# Side-chain requirements of a minibinder against HypC

The binder covered a surface of strands and loops on the bacterial hydrogenase assembly protein HypC. This surface combined hydrophobic residues near the N-terminus, an exposed arginine, and a short alanine–glycine loop leading into a patch of phenylalanine, leucine and isoleucine.

The target sequence was: MCLAIPMKIKIIRGEFAQVEAGRLKRQINIQLLSSLKKGDYVIVHAGFAIKKLDPEQAKETLRMFDEIH

The starting design, a helical minibinder of 82 residues, was: SPMMAAVALAMDMFEAVRLPGVDPRELARKLTPEERELVIIVLADHIRTAQRLKKETSKKKALPFLEEHERIFKQLYNAATN

In silico complex, binder last:
């Protein structure tokens, strides 16, 4: 079972980012990925950003995530 | 969904236990039996994920943080399963 959450980057501060998905707001570690910026969508798992999504992939992933959960 | 609520609870517990003076056993006692069952599943998944990321990553500067996440999730898991 994959418990990874698609989230949007709001603020980047060094090795960390503030991310959001609806009401869910978190600080996560972004050291596993390169070239992230404000507005990017990432898959979050275990407190880390583990994959970057393009905007269209993010919209579809969020839609599917809401339908499954 | 109940599983999404459990993911949010586990991450809330992760952030809380890193604050000074917060006892992981007290956080676990606040869970209902239903919440506890699901949170245990989430914590186990997060432990396995941190372990996998440690083995797979070429980003060696992330290793101390991955080890810290694994340790904290294990502390919470142990507190929830006592």
């Amino acid at each position: 079972m994959c418990l990874a959450i698609p989230m949007k980057i709001k603020i980047i501060r060094g090795e960390f980012a503030q991310v959001e998905a609806g009401r869910l707001k978190r600080q996560i570690n972004i050291q596993l990925l390169s070239s992230l910026k404000k507005g990017d969508y990432v898959i979050v798992h275990a407190g880390f950003a583990i994959k970057k999504l393009d905007p269209e992939q993010a919209k579809e992933t969020l839609r599917m995530f809401d339908e499954i959960h | 969904s109940p599983m999404m609520a459990a993911v949010a609870l586990a991450m809330d517990m992760f952030e809380a236990v890193r604050l000074p003076g917060v006892d992981p056993r007290e956080l676990a006692r606040k869970l209902t039996p239903e919440e506890r069952e699901l949170v245990i599943i989430v914590l186990a998944d997060h432990i396995r994920t941190a372990q996998r990321l440690k083995k797979e990553t070429s980003k060696k500067k992330a290793l101390p943080f991955l080890e810290e996440h694994e340790r904290i999730f294990k502390q919470l898991y142990n507190a929830a399963t006592n």

Binder helix 1 lay against target M1, L3, I5 and R26, while helices 3 and 4 covered target Q31, L32 and much of the stretch from H45 to I50. All structures and binding outcomes described here were predicted by a model, and experiments might show something different. Each variant was made from the best design so far, called the baseline, and compared with it.

## S1E and H69L

Binder S1 only grazed target H69. The binder's own H69, in helix 4, hydrogen-bonded to the backbone of target A46 and rested on G47 and F48. With glutamate and leucine in these places, predicted binding was greatly reduced, and the model could not place the binder reliably. Leucine may have suited this loop less well than a flat, polar ring, although S1E could also have contributed.

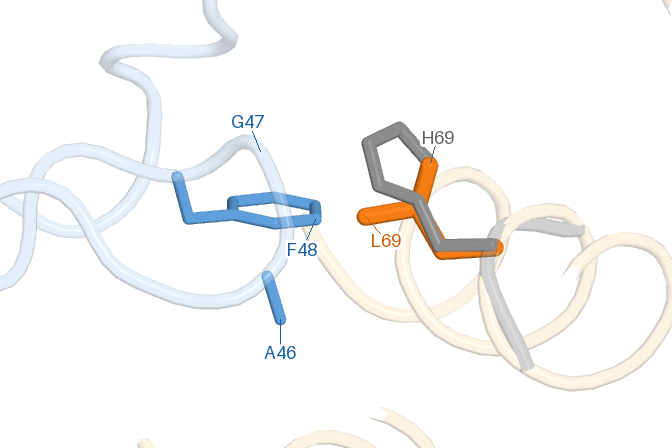
Binder H69L is overlaid on the earlier pose, with the old side chain in gray, the new one in orange, and target A46, G47 and F48 in blue. Only one of the repeated predictions is pictured each time, with dashes for its possible hydrogen bonds; the text goes by what most predictions agree on, which may be fewer bonds.

## E15D, H46A and F65S

Binder E15 in helix 1 formed a salt bridge with target R26, binder H46 in helix 3 touched target A46, and binder F65 in helix 4 lay against target F16 and Q31. Shortening all three was computed to be highly unfavorable. No dependable complex emerged. Removing two rings plausibly cost packing, but the individual effects could not be separated.

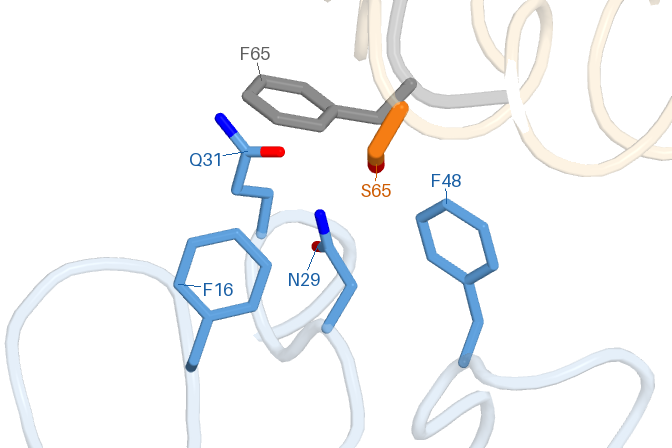
Binder F65S is overlaid on the earlier pose beside target F16, N29, Q31 and F48.

## E15N, L53Y and F65Y

This variant neutralized binder E15, the partner of target R26. It also put tyrosines at binder L53, which met target L32 and I50 from helix 3, and at binder F65, beside target F16 and Q31. By the model, it was far less likely to bind, and its position on the target was uncertain. Lost charge pairing and crowding by the larger side chains were both possible causes.

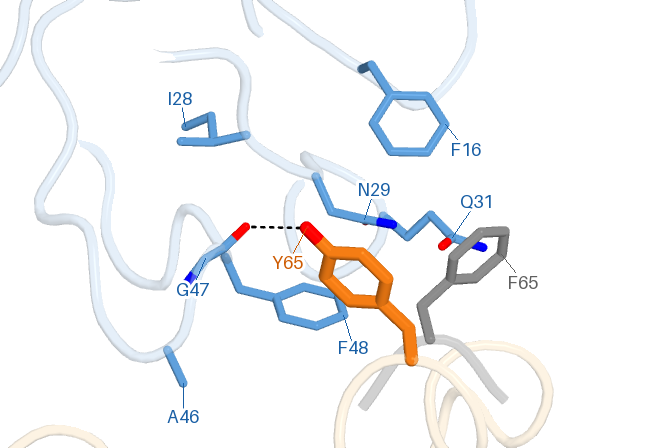
Binder F65Y is shown with target residues including F16, N29, Q31 and F48.

## L66I

Binder L66, which rested against target F48 from helix 4, was exchanged for its isomer. Predicted binding fell sharply, and no convincing binding mode remained. Since size and hydrophobicity hardly changed, shape probably mattered: isoleucine branches nearer the backbone and may have fitted poorly between the helix and the target's ring.

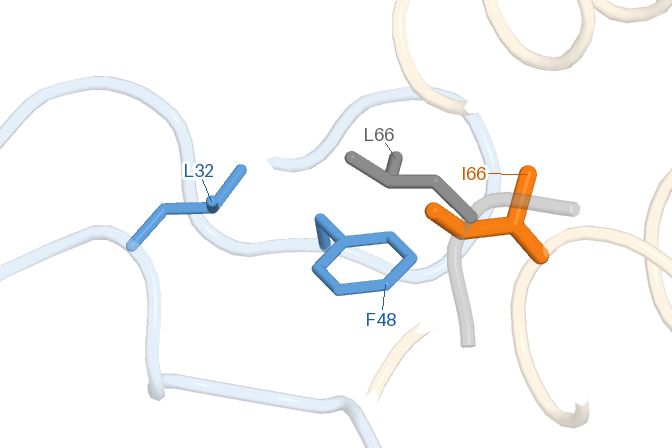
Binder L66I appears with target L32 and F48.

## M4F, H69Y and N82Q

Binder M4 in helix 1 touched target H69, binder H69 engaged target A46, G47 and F48, and the binder's terminal N82 had no lasting contact. The three mutations together improved predicted binding, and the variant became the baseline.

Binder F4 reached target I5, L24 and F65 as well as H69. Binder Y69 gave up the backbone hydrogen bond, but stayed on target G47 and F48 and added N29. Broader aromatic packing was a likely explanation, though no single mutation could be credited.

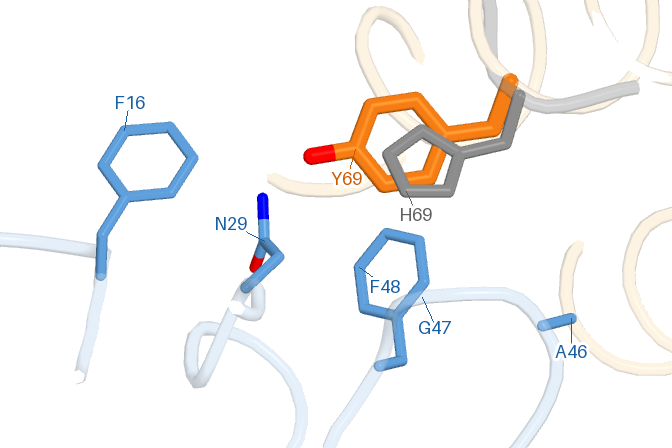
Binder H69Y is shown among target F16, N29, A46, G47 and F48.

## A8W

Tryptophan replaced binder A8, a helix 1 residue that had a backbone hydrogen bond with target R26. The mutation was computed to be unfavorable. The indole touched target I5, M7, A21, L24 and R26, but binder F4 lost target I5 and L24, and binder S1 lost target H69. The large ring seemed to compete with F4 for the same surface.

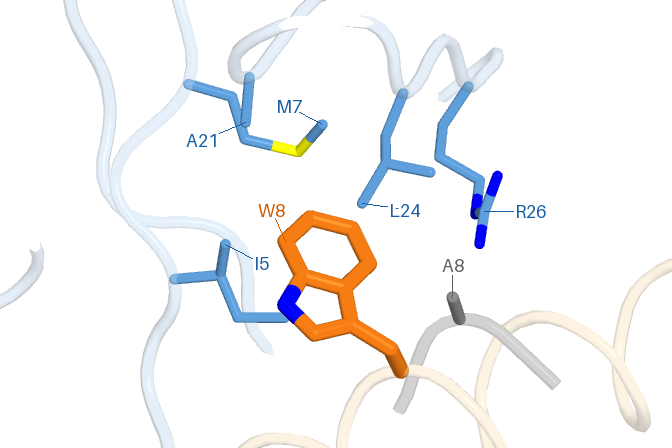
Binder A8W is drawn with target I5, M7, A21, L24 and R26.

## K61W

Binder K61, early in helix 4, shared a backbone hydrogen bond with target Q31. Tryptophan here made the design much less likely to bind, by the model, which found no reliable placement. A backbone bond need not depend on the side chain, so the original contact did not explain the loss. Added bulk or the missing positive charge may have been responsible.

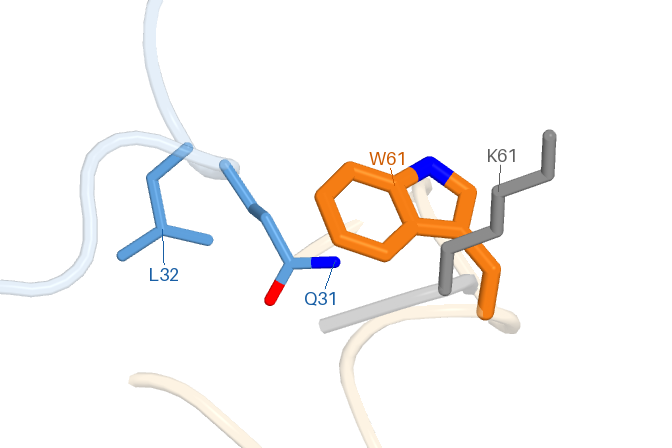
Binder K61W is superimposed on the earlier pose near target Q31 and L32.

## L66Y and F73Y

Two helix 4 residues became tyrosine: binder L66, against target F48, and binder F73, against target A46. Predicted binding was severely reduced, leaving the complex poorly defined. Position 66 had already appeared sensitive to shape, and either new hydroxyl might have been buried without a partner.

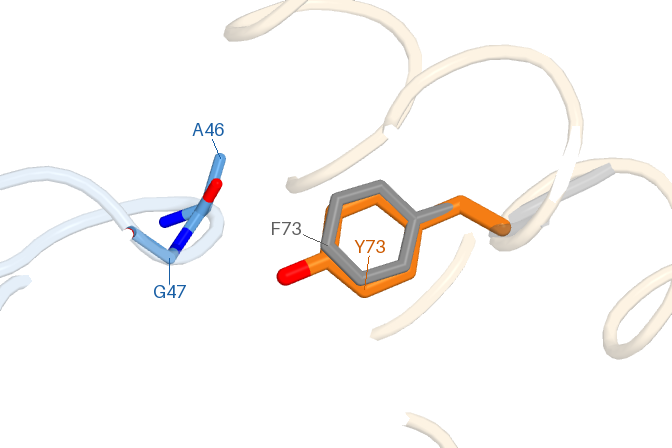
Binder F73Y is overlaid on the earlier pose beside target A46 and G47.

## A62I

Binder A62 in helix 4, whose methyl group sat against target Q31, was enlarged to isoleucine. This was computed to be strongly unfavorable. I62 contacted target Q31, L32 and F48, and binder K59 gained a hydrogen bond to the target Q31 backbone. However, binder T57 and K59 both left target L32, and binder F4 left target I5. The extra volume probably shifted the binder at the expense of existing packing.

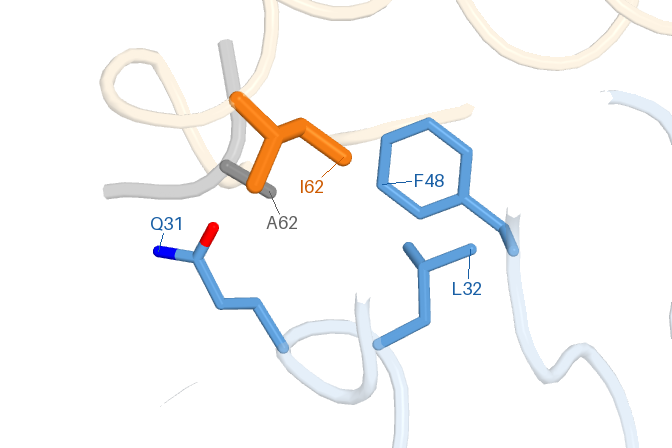
Binder A62I appears with target Q31, L32 and F48.

## V7P, D12G and K59L

In helix 1, binder V7 touched target I5 and binder D12 formed a salt bridge with target R26. Binder K59 leaned on target L32 from a loop. After all three were replaced, predicted binding dropped steeply and the model settled on no clear arrangement. Proline and glycine both tend to destabilize helices, so damage to helix 1 was a plausible cause, alongside the loss of the aspartate.

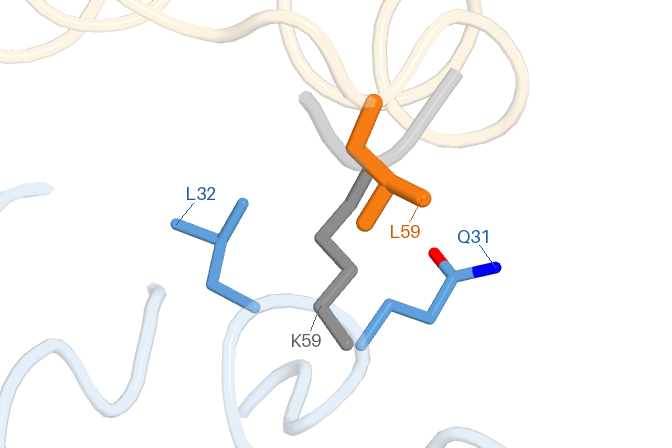
Binder K59L is laid onto the earlier pose next to target Q31 and L32.

## E15D and F65R

In this baseline, binder E15 only skimmed target R26 and Q27, while binder F65 still lay on target F16 and Q31. With aspartate and arginine in their places, the design was more likely to bind, by the model, and both mutations were carried forward.

Binder D15 formed a salt bridge with target R26. Binder R65 formed another with target E15 and touched target F48, and binder K59 regained a hydrogen bond to target S34. Better charge pairing probably helped. The result also suggested that E15D had not by itself caused the loss seen with H46A and F65S.

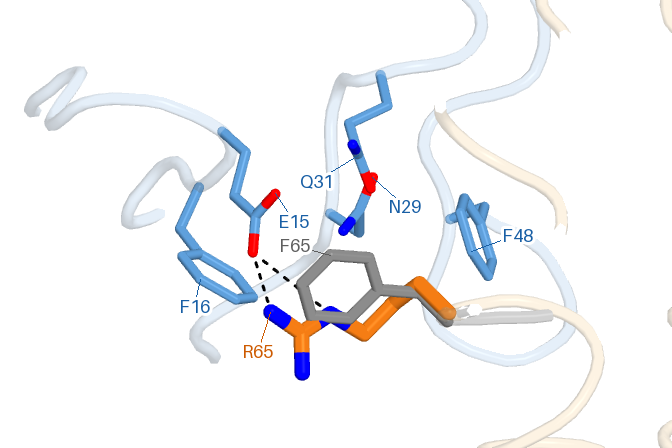
Binder F65R is shown with target E15, F16, N29, Q31 and F48.

## A80L

Binder A80, near the end of helix 4, made no persistent contact with the target. Its mutation to leucine was computed to be favorable and entered the baseline. L80 also stayed clear of HypC, so the contacts offered no explanation, although an effect on the binder's own packing was conceivable.

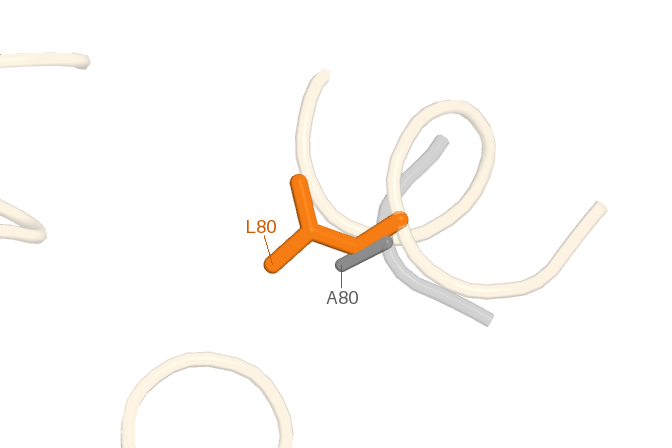
Binder A80L is shown with no target residue close enough to draw.

## T81V

The neighboring binder T81, likewise away from the interface, became valine. Predicted binding was essentially unchanged, and the baseline kept threonine. V81 found no stable partner on the target, which was consistent with a hydroxyl-to-methyl exchange mattering little here.

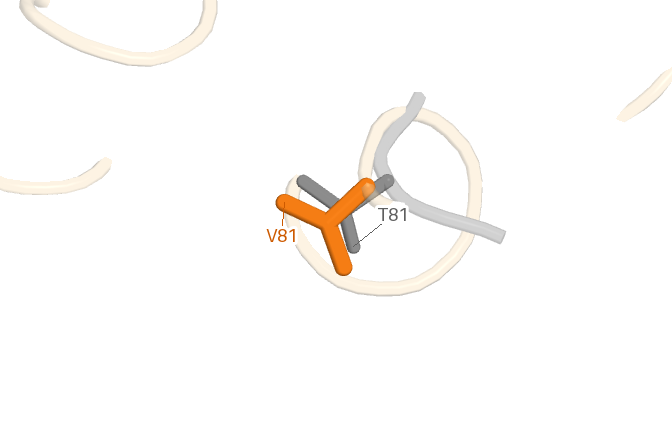
Binder T81V appears without any target residue in drawing range.

## F4I, D12N and L53K

Binder F4 contacted target I5, L24, F65 and H69, binder D12 now only brushed target R26, and binder L53 lay on target L32 and I50. The triple mutation was computed to be very unfavorable, with no trustworthy bound structure. Placing a charged lysine against two aliphatic residues was probably costly, and losing the ring at position 4 or the charge at 12 may have added to this.

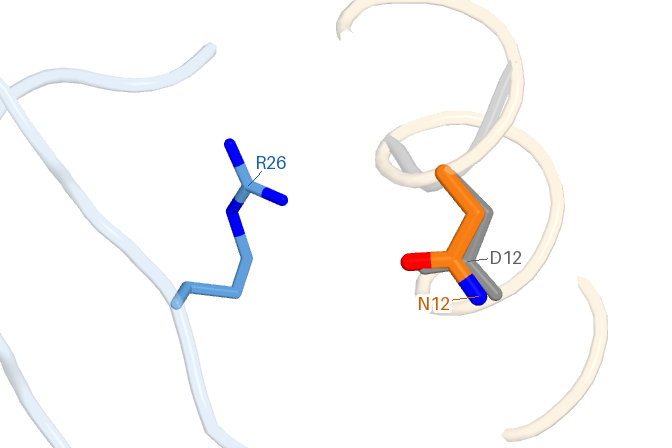
Binder D12N is overlaid on the earlier pose beside target R26.

## H46G and Y69E

Both positions faced the same part of the target, binder H46 at target A46 and binder Y69 at target G47 and F48. The model judged the variant far less likely to bind and could not locate it with confidence. Glycine removed a side chain and may have loosened helix 3, while glutamate brought charge to a largely nonpolar site.

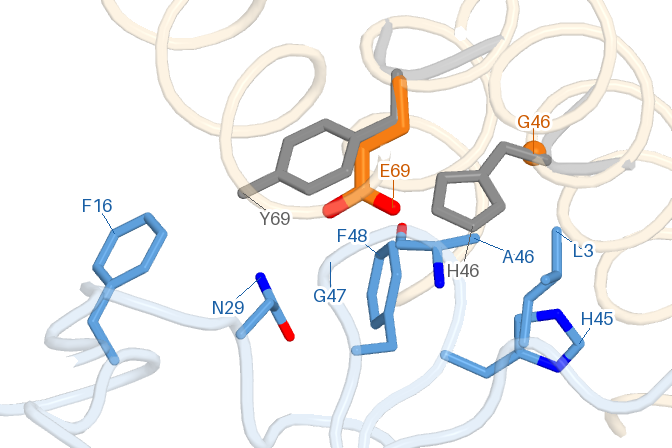
Binder Y69E and H46G are laid onto the earlier pose near target residues including H45, A46, G47 and F48.

## M3I, F4I and M11Q

Along helix 1, binder M3 touched target M1 and L3, binder F4 spanned target I5, L24, F65 and H69, and binder M11 lay along target R26. Predicted binding was reduced by these mutations. Binder I3 and Q11 kept their predecessors' partners, whereas binder I4 retained only target I5. The shorter reach at position 4 was thus the most visible candidate, though it was not tested alone.

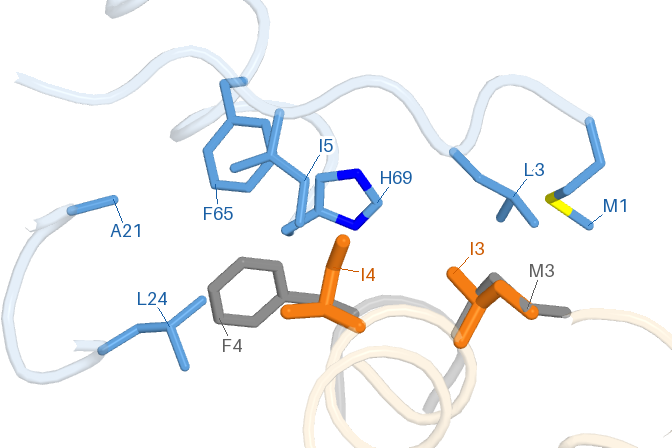
Binder F4I and M3I are drawn with target M1, L3, I5, A21, L24, F65 and H69.

## A62F

Phenylalanine replaced binder A62, which in this baseline touched target Q31 and L32. A large loss of predicted binding followed, and no well-defined complex was obtained. Together with A62I, this suggested that helix 4 approached the target too closely here to admit a bulky side chain.

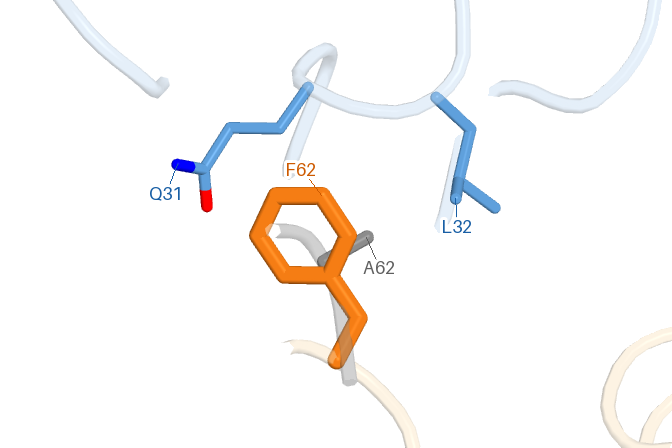
Binder A62F is shown beside target Q31 and L32.

## A8V, A50I and K61R

Binder A8 made only glancing contact with target L24, binder A50 in helix 3 had no regular partner, and binder K61 kept its backbone hydrogen bond with target Q31. The combination was computed to be favorable and was retained.

Binder V8 settled against target L24, binder I50 reached target A46 and F48, and binder R61 preserved the backbone bond, although binder V7 lost target I5. Moderate enlargement of the two alanines probably filled available space, but the three contributions were not isolated.

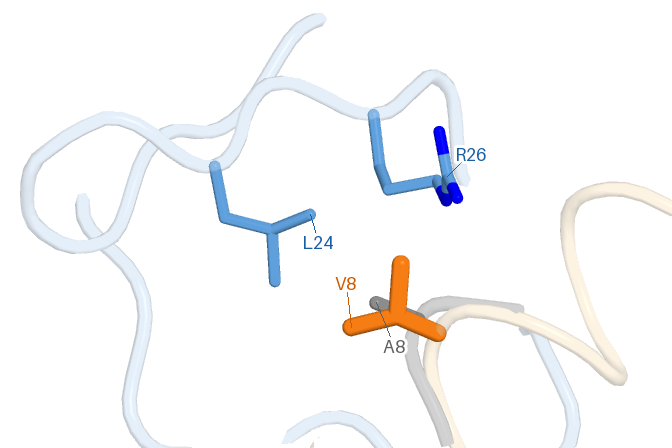
Binder A8V appears with target L24 and R26.

## The resulting design

This last variant was the best overall and was far more likely to bind than the starting design, by the model. It carried M4F, A8V, E15D, A50I, K61R, F65R, H69Y, A80L and N82Q, and its interface was predicted with confidence.

Its sequence was: SPMFAAVVLAMDMFDAVRLPGVDPRELARKLTPEERELVIIVLADHIRTIQRLKKETSKKRALPRLEEYERIFKQLYNALTQ

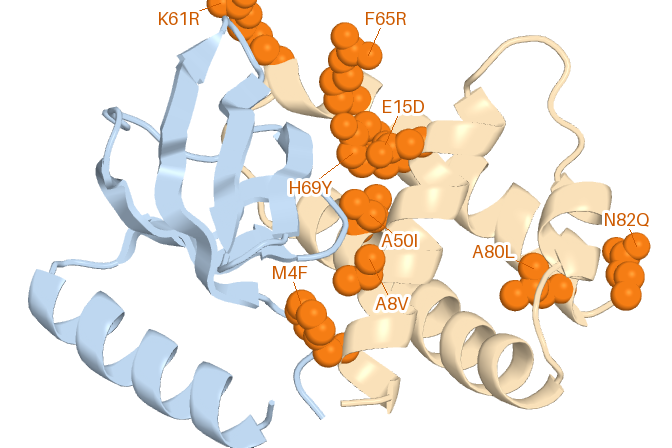
The whole final complex is shown with the target in pale blue, the binder in pale orange, and side chains that differ from the start as orange spheres.

## What the predictions favored against HypC

Around target A46, G47 and F48, the predictions favored closely fitted packing from binder H46, I50, L66, Y69 and F73, with binder D45 and T49 hydrogen-bonding to target H45. Shape appeared critical at position 66, where even isoleucine was disfavored. Variants that removed the ring at binder position 46 or 69 also fared badly, though always alongside other mutations.

Near target Q31 and L32, the preferred binder had leucine at 53, lysine or arginine at 61, and a small alanine at 62. On helix 1, it placed M3 against the target's N-terminus, an aromatic F4 across target I5, L24 and F65, and a modest hydrophobic residue at 8.

Complementary charges flanked this packing. Target R26 paired with an acidic residue on binder helix 1, D12 in the final model and D15 in an earlier one, while target E15 paired with binder R65. Binder L80 was favored for reasons the interface did not reveal.

The predictions argued against tryptophan at binder position 8 or 61 and against bulk at 62. Less directly, they discouraged proline or glycine in the interface helices and charge at 53 or 69. Larger side chains at 8 and 62 gained contacts of their own yet reduced predicted binding when their neighbors lost theirs.